# An antibody Fv against UPF0235 protein E6G90_06075

The surface this antibody covers is built around a helix near the target's C-terminus. Small and aliphatic side chains line the helix, with a glutamate among them. The site also takes in the tail that follows, the polar N-terminal loop and a little neighboring strand. The target is UPF0235 protein E6G90_06075, from an Alphaproteobacteria bacterium.

Target sequence: MPDHPLTLTGDGLRVAVRLAPQAKFDRLLGTAVAADGGRALKVSVTAPARGGRANEALLQLLARAWHLPRRNLSIVAGAASRNKTVRVTGDPGQLIAKLSAEIASLPGL

Starting Fv: VH: QVQLVQSGAEVKKPGASVKVSCKVSGYNFTDLVMHWVRQAPGKGLEWMGGFFIEVSTGIYAQKFQGRVTMTEDTSTDTAYMELSSLRSEDTAVYYCATANLNHFLLRWFGPWGQGTLVTVSS VL: QSVVTQPPSVSAAPGQKVTISCSGSSSTIGGRYVSWYQQLPGTAPKLLIYDNNKRPSGIPDRFSGSKSGTSATLGITGLQTGDEADYYCGTVDSIRKEAVFGGGTKLTVL

Here is the predicted structure of the unmutated complex.
Amino acid sequence: MPDHPLTLTGDGLRVAVRLAPQAKFDRLLGTAVAADGGRALKVSVTAPARGGRANEALLQLLARAWHLPRRNLSIVAGAASRNKTVRVTGDPGQLIAKLSAEIASLPGL
Amino acid sequence: QVQLVQSGAEVKKPGASVKVSCKVSGYNFTDLVMHWVRQAPGKGLEWMGGFFIEVSTGIYAQKFQGRVTMTEDTSTDTAYMELSSLRSEDTAVYYCATANLNHFLLRWFGPWGQGTLVTVSS
Amino acid sequence: QSVVTQPPSVSAAPGQKVTISCSGSSSTIGGRYVSWYQQLPGTAPKLLIYDNNKRPSGIPDRFSGSKSGTSATLGITGLQTGDEADYYCGTVDSIRKEAVFGGGTKLTVL
Repeated sequence: MPDHPLTLTGDGLRVAVRLAPQAKFDRLLGTAVAADGGRALKVSVTAPARGGRANEALLQLLARAWHLPRRNLSIVAGAASRNKTVRVTGDPGQLIAKLSAEIASLPGL
Repeated sequence: QVQLVQSGAEVKKPGASVKVSCKVSGYNFTDLVMHWVRQAPGKGLEWMGGFFIEVSTGIYAQKFQGRVTMTEDTSTDTAYMELSSLRSEDTAVYYCATANLNHFLLRWFGPWGQGTLVTVSS
Repeated sequence: QSVVTQPPSVSAAPGQKVTISCSGSSSTIGGRYVSWYQQLPGTAPKLLIYDNNKRPSGIPDRFSGSKSGTSATLGITGLQTGDEADYYCGTVDSIRKEAVFGGGTKLTVL
């Protein structure tokens, strides 16, 4: 199984995310093992888990961290769950190269 | 068992280009990320970049941006690294080394090819 | 000069123990995974240790790795003449988002 949270798609990438709302900081924390044995990108946001605020904070944080347009990011699964799938649209080759380097530079958990 | 076999030694003049090949066997080629690492005589290891074979896309170390191009030929399971505008300080052994998409791109490397000596002299 | 530093050489007698250090900063070794490579004379590097302290299949347990703060250490016990080689640590430079190697350490077995 992959030890990273990225999946190539025809229109870009999917990113497995484990979100921690109401945290002390907005931060990309690293990767963690998900229940299915795969890896998820662990992210904390200060925003509360209600009214979609944590989800929006997540997408804004990712867009800023990865220097991507906010409109290219969406949650396609797990909107009401801590375990989410984020869709990132764009050129799949450029995205996998960029995001692999970004995630490789995060702390190991 | 994955094996990486590189092309033979080359002698080049300053200003020329060199293209080193790395043929892969024993694994699904398109699942790999191919890295290139060089080593000047008596010196340490220097990462040049990595290439995602499935999407034909590379990331290059900042030092080599504009001079290095990494490519592949999936019909022969062969990766290539081309370095242009050669100078004497580019004299080195050039290694290919692989990681698959199941591992983070930059975390660790193996297996490695046997190395290709490129000598740049006038 | 490498961003990640190693002593240029170490030596010890057969049967003894040696350690090789790898020193960096919070943007390299601190919080990042470290790997170690052995390069026997005239050969390609070979992975010895990954993820700070794990050995690939086929690497004997007399090779060990550890990390503390911004430094990592390769330990080799029961030294053999065949261990005479150059040793490199590798990690990620989180600022440049690139792989980086230490400058290398030549181990002489006397």

All structures and changes in binding described here are computed, and none has been confirmed by measurement. Binder residues are marked HC (heavy chain) or LC (light chain) and numbered sequentially along each chain, not by an antibody numbering scheme. Unmarked residues belong to the target.

In the starting model, CDR-H2 lies against the early part of the helix, CDR-H3 spans the helix and the N-terminal loop, and the light chain covers the helix end and tail. Each mutant is made from, and compared with, the best design so far, called the working design.

## 1. LC K97R

With LC K97R in place, predicted binding falls. LC Lys97, in CDR-L3, lies against Ala101, Glu102 and Ser105 and forms a salt bridge with Glu102. Arginine keeps all of these interactions, so the contacts do not explain the decline. Its broad, flat guanidinium group may suit this stretch of helix less well than a compact amine. Lysine stays.

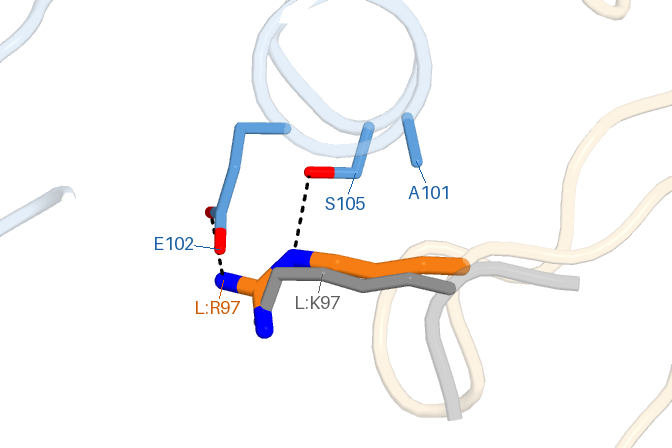
LC K97R beside Ala101, Glu102 and Ser105, with the old side chain in gray, the new one in orange and target residues in blue. In every panel, a dashed line is a polar contact in that particular model; the text counts only contacts that most of the models share.

## 2. HC I59G

If the binder takes on HC I59G, its engagement with the target will likely be severely impaired. HC Ile59, in CDR-H2, covers the methyl group of Ala97, and the glycine mutant cannot be placed reliably on the target. Removing the side chain probably uncovers this hydrophobic spot and may also loosen the binder's backbone. Isoleucine is retained.

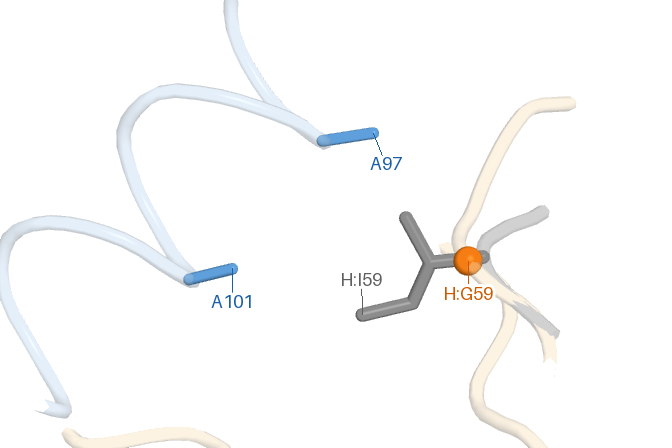
HC I59G, superimposed on the earlier design's pose, with Ala97 and Ala101.

## 3. HC H103S/LC K97Y

Two replacements are made together, HC H103S/LC K97Y, and the predicted outcome is a steep decline in binding. In the working design, HC His103 of CDR-H3 hydrogen-bonds to Asp3 through both backbone and side chain, while LC Lys97 pairs with Glu102. The mutant yields no dependable model of the complex. Tyrosine cannot form the salt bridge, and serine has less reach than histidine, but either replacement could be responsible. Neither is kept.

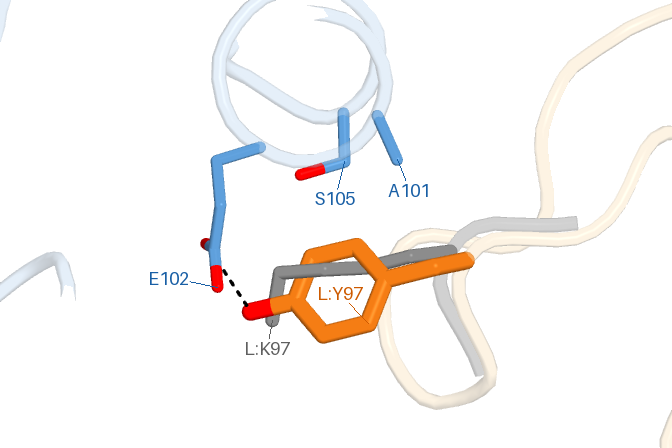
LC K97Y with Ala101, Glu102 and Ser105.

## 4. HC L105Y

The binder bearing HC L105Y is predicted to outperform the working design. HC Leu105, in CDR-H3, rests on Ser100, whereas tyrosine extends over Ala101 as well. Such small residues leave a shallow surface that a flat ring can plausibly cover better than a branched chain. The gain comes even though HC Leu101 loses its backbone hydrogen bond to His4 and HC Arg107 loses its salt bridge with Asp3. This mutant becomes the working design.

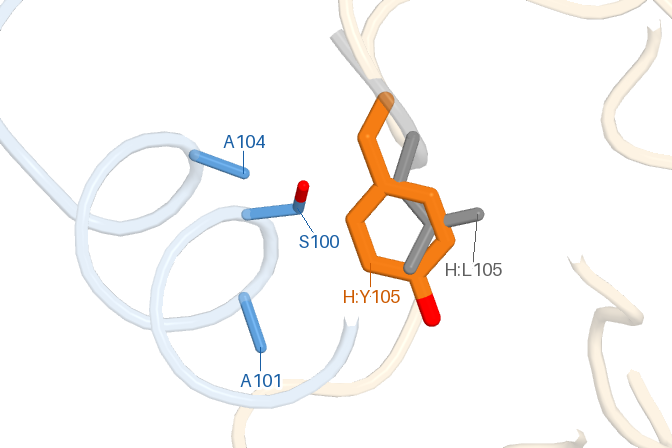
HC L105Y with Ser100, Ala101 and Ala104.

## 5. HC F104P/Y105F

With HC F104P/Y105F in place, the binder is expected to surpass the working design. HC Phe104 lies against Asp3, His4 and Pro5, while proline only grazes Asp3. HC Phe105 covers Ser100 and Ala101 as tyrosine does, suggesting that the hydroxyl is dispensable. Elsewhere, HC Leu101 regains its backbone hydrogen bond to His4, and LC Arg32 no longer nestles against Ser105. Proline may steady the loop, but the benefit cannot be assigned to one replacement. Both are carried forward.

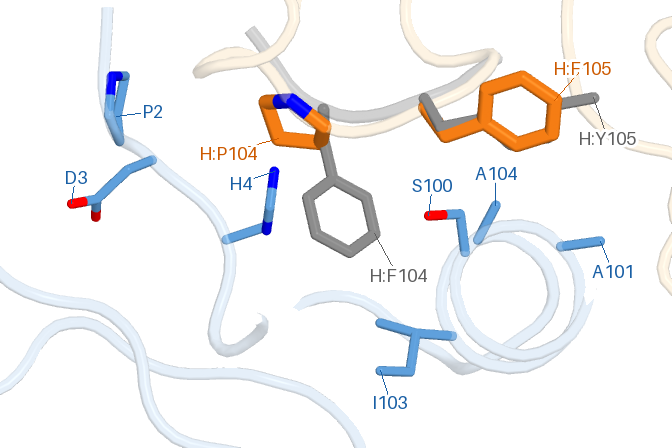
HC F104P/Y105F with Pro2, Asp3, His4 and the helix from Ser100 to Ala104.

## 6. HC L101Y/F105V/L106I

With HC L101Y/F105V/L106I in place, computed binding drops sharply. In the working design, these CDR-H3 positions supply the backbone hydrogen bond to His4, the ring over Ser100 and Ala101, and a leucine against Ala104. The mutant's position on the target is uncertain. Valine offers much less surface than phenylalanine, and two adjacent β-branched residues could distort the loop, although the three effects cannot be separated. All are discarded.

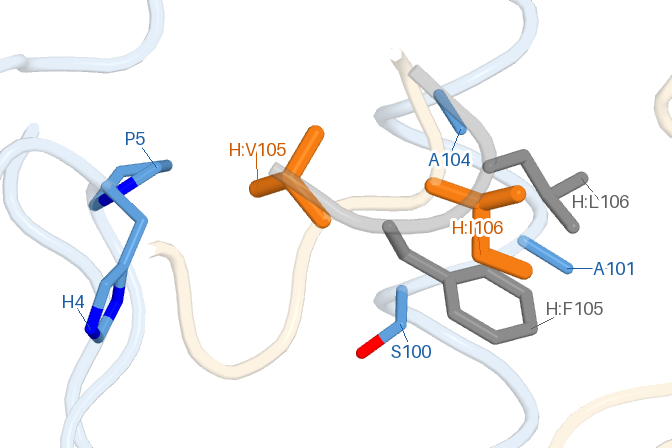
HC F105V/L106I with His4, Pro5, Ser100, Ala101 and Ala104.

## 7. HC H103E/F105I/LC R96L

If the binder takes on HC H103E/F105I/LC R96L, its hold on the target will likely be greatly weakened. By this stage HC His103 only brushes His4, and LC Arg96 has no persistent target contact, whereas HC Phe105 sits on the helix. No trustworthy bound arrangement emerges for the mutant. Losing the ring and bringing an acid near Asp3 are both plausible causes, though neither is isolated. The working design stands.

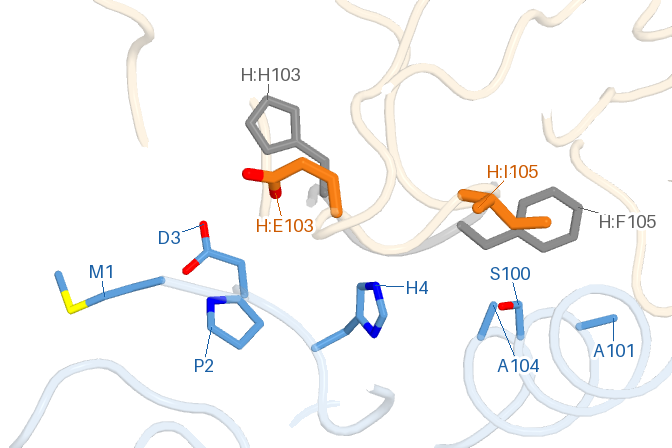
HC F105I and H103E with Met1 through His4, Ser100, Ala101 and Ala104.

## 8. HC H103D

A single change is made, HC H103D, and the computed result is a decline in binding. The light touch of histidine on His4 gives way to a carboxylate close to Asp3. Repulsion between like charges is the likely cost, and a new contact between LC Arg32 and Leu106 does not make up for it. The same reasoning could apply to glutamate in the preceding mutant. Histidine is retained.

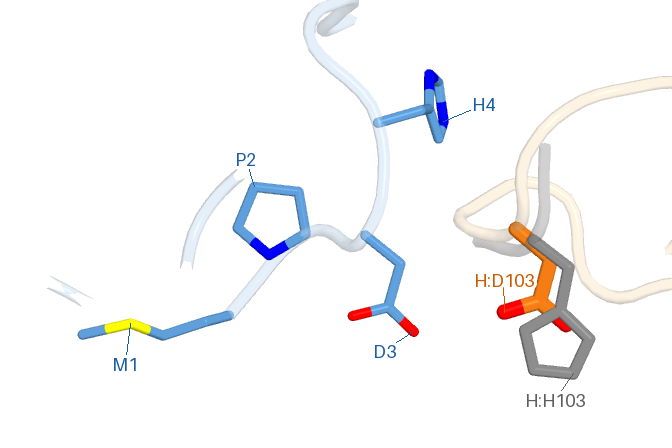
HC H103D with Met1, Pro2, Asp3 and His4.

## 9. HC E54N/P104H

The binder bearing HC E54N/P104H is predicted to fall far short of the working design. HC Glu54, in CDR-H2, leans on Leu8, which the shorter asparagine scarcely reaches. HC His104 makes no lasting target contact, giving up proline's faint one with Asp3. These modest losses do not readily account for so large a decline, and a change in loop conformation may contribute. Neither replacement is adopted.

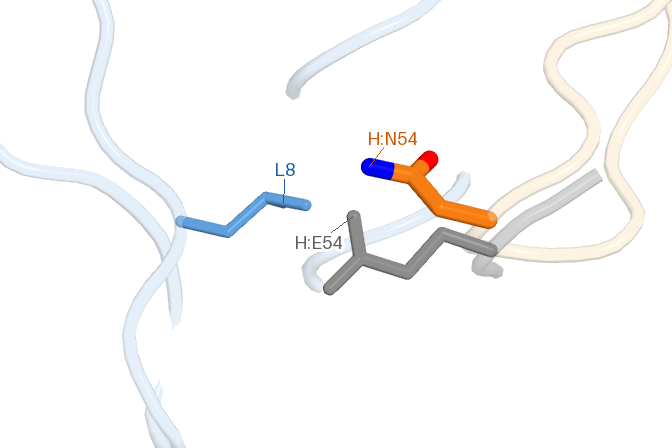
HC E54N with Leu8.

## 10. HC L101R

With HC L101R in place, the binder outperforms the working design in the prediction. Leucine and arginine make the same hydrogen bond to His4, which uses the binder's backbone and so needs no particular side chain. Arginine adds no target contact, leaving the gain unexplained by the interface. A polar residue may simply be more comfortable at this point in CDR-H3. HC Arg101 joins the working design.

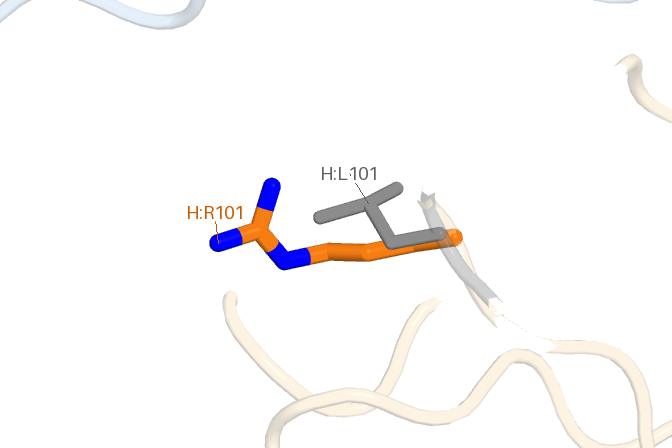
HC L101R, with no target residue near enough to be drawn.

## 11. LC Y33T/S94L

With LC Y33T/S94L in place, modelled binding falls steeply. LC Tyr33 of CDR-L1 normally lies over Gly108 in the tail, and LC Ser94 of CDR-L3 fits against Ser105. The mutant has no well-defined binding mode. Threonine may be too short to cover the glycine, or leucine too bulky for the serine's place, and the pair does not distinguish these possibilities. Both original residues stay.

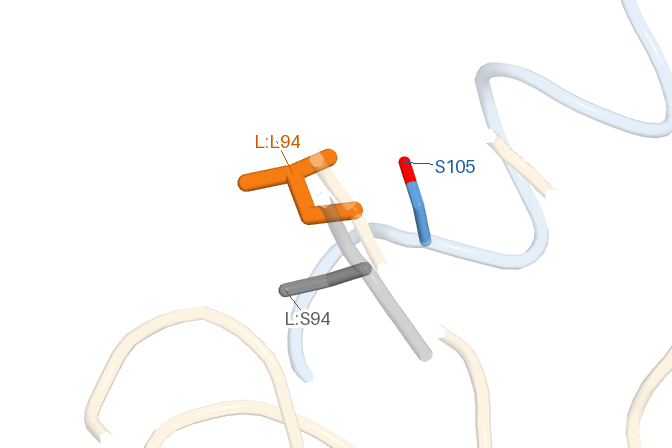
LC S94L with Ser105.

## 12. HC E54W/P104L/LC I95S

If the binder takes on HC E54W/P104L/LC I95S, its engagement with the target will likely be enhanced. HC Trp54 makes only glancing contact with Leu8 and Ile96, so the closer packing of glutamate on Leu8 appears dispensable. Proline rests against Asp3 in the working design, whereas HC Leu104 hydrogen-bonds to it through the backbone, perhaps helped by the amide hydrogen that proline lacks. HC Phe105 also extends its coverage to Ala104. Neither isoleucine nor serine at LC position 95 steadily touches the target. No single replacement can be credited, and all three are carried forward.

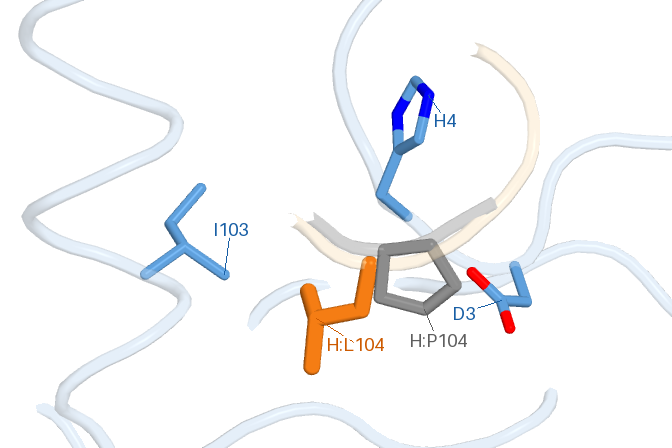
HC P104L with Asp3, His4 and Ile103.

## 13. HC N102G

The binder receives HC N102G, and predicted binding is essentially unchanged. HC Asn102 lies against Pro2 and shares a backbone-to-backbone hydrogen bond with Asp3. Glycine keeps that bond but gives up the Pro2 contact, and HC Leu104 loses its own bond to Asp3. The asparagine side chain therefore seems to matter little, and the HC Leu104 bond appears not to be essential. With no clear gain, asparagine stays.

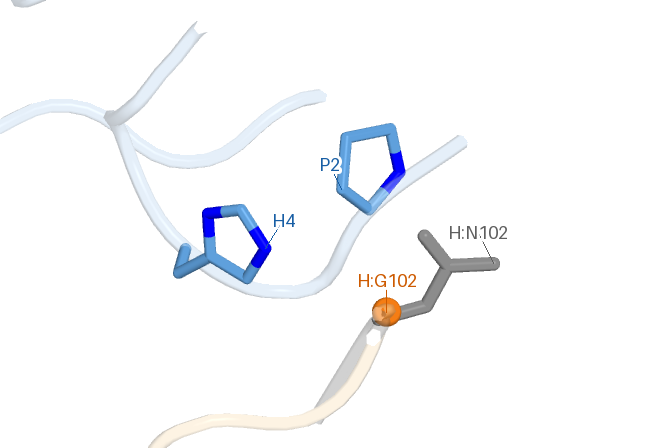
HC N102G with Pro2 and His4.

## 14. HC F52K/LC Y33K

The binder bearing HC F52K/LC Y33K is predicted to perform far below the working design. HC Phe52 covers Ile96, Ala97 and Ser100, and LC Tyr33 covers Gly108. With lysines in their place, the complex cannot be modelled with confidence. Flexible, charged chains are probably poor substitutes for rings on these uncharged surfaces, though the share of each is unknown. Both rings are retained.

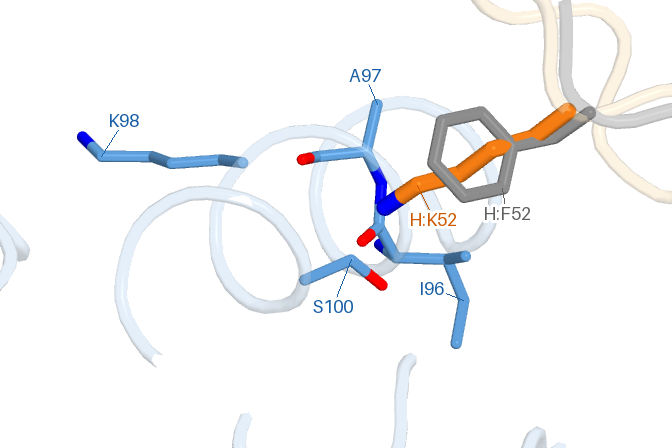
HC F52K, superimposed on the earlier design's pose, with Ile96, Ala97, Lys98 and Ser100.

## The final design

The best design is mutant 12, which differs from the start by HC E54W/L101R/F104L/L105F and LC I95S. It is predicted to bind far better than the starting Fv, and its interface is modelled with confidence.

Final Fv: VH: QVQLVQSGAEVKKPGASVKVSCKVSGYNFTDLVMHWVRQAPGKGLEWMGGFFIWVSTGIYAQKFQGRVTMTEDTSTDTAYMELSSLRSEDTAVYYCATANRNHLFLRWFGPWGQGTLVTVSS VL: QSVVTQPPSVSAAPGQKVTISCSGSSSTIGGRYVSWYQQLPGTAPKLLIYDNNKRPSGIPDRFSGSKSGTSATLGITGLQTGDEADYYCGTVDSSRKEAVFGGGTKLTVL

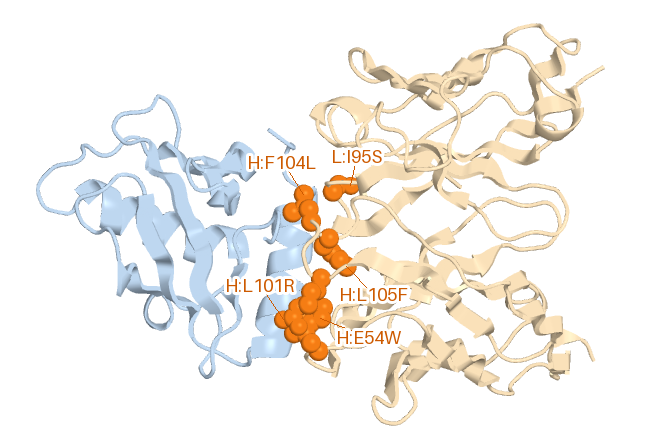
The final complex, with the target in pale blue, the binder in pale orange and side chains that differ from the start as orange spheres.

## What this target wants from a binder

Along the helix, the predictions favor broad hydrophobic side chains over the target's small residues. HC Phe52 covers Ile96, Ala97 and Ser100, HC Ile59 covers Ala97, and an aromatic ring at HC position 105 spans Ser100 and Ala101, reaching Ala104 alongside HC Leu106. Single replacements support the isoleucine and the ring at position 105, while evidence for the others comes from combined changes.

At the helix end and tail, the favored arrangement keeps LC Lys97 paired with Glu102, the small LC Ser94 against Ser105 and the ring of LC Tyr33 over Gly108. The N-terminal loop is held largely by backbone hydrogen bonds from HC positions 101, 102 and 104, together with the salt bridge between HC Arg107 and Asp3. There is more freedom here, with arginine preferred to leucine at position 101 and glycine tolerated at 102.

The predictions argue against an acid at HC position 103 near Asp3, against removing the side chain of HC Ile59, and against even the conservative exchange of LC Lys97 for arginine. Every mutant that trades the ring of HC Phe52, HC Phe105 or LC Tyr33 for a nonaromatic side chain also fares much worse in predicted binding, although always in company with other replacements.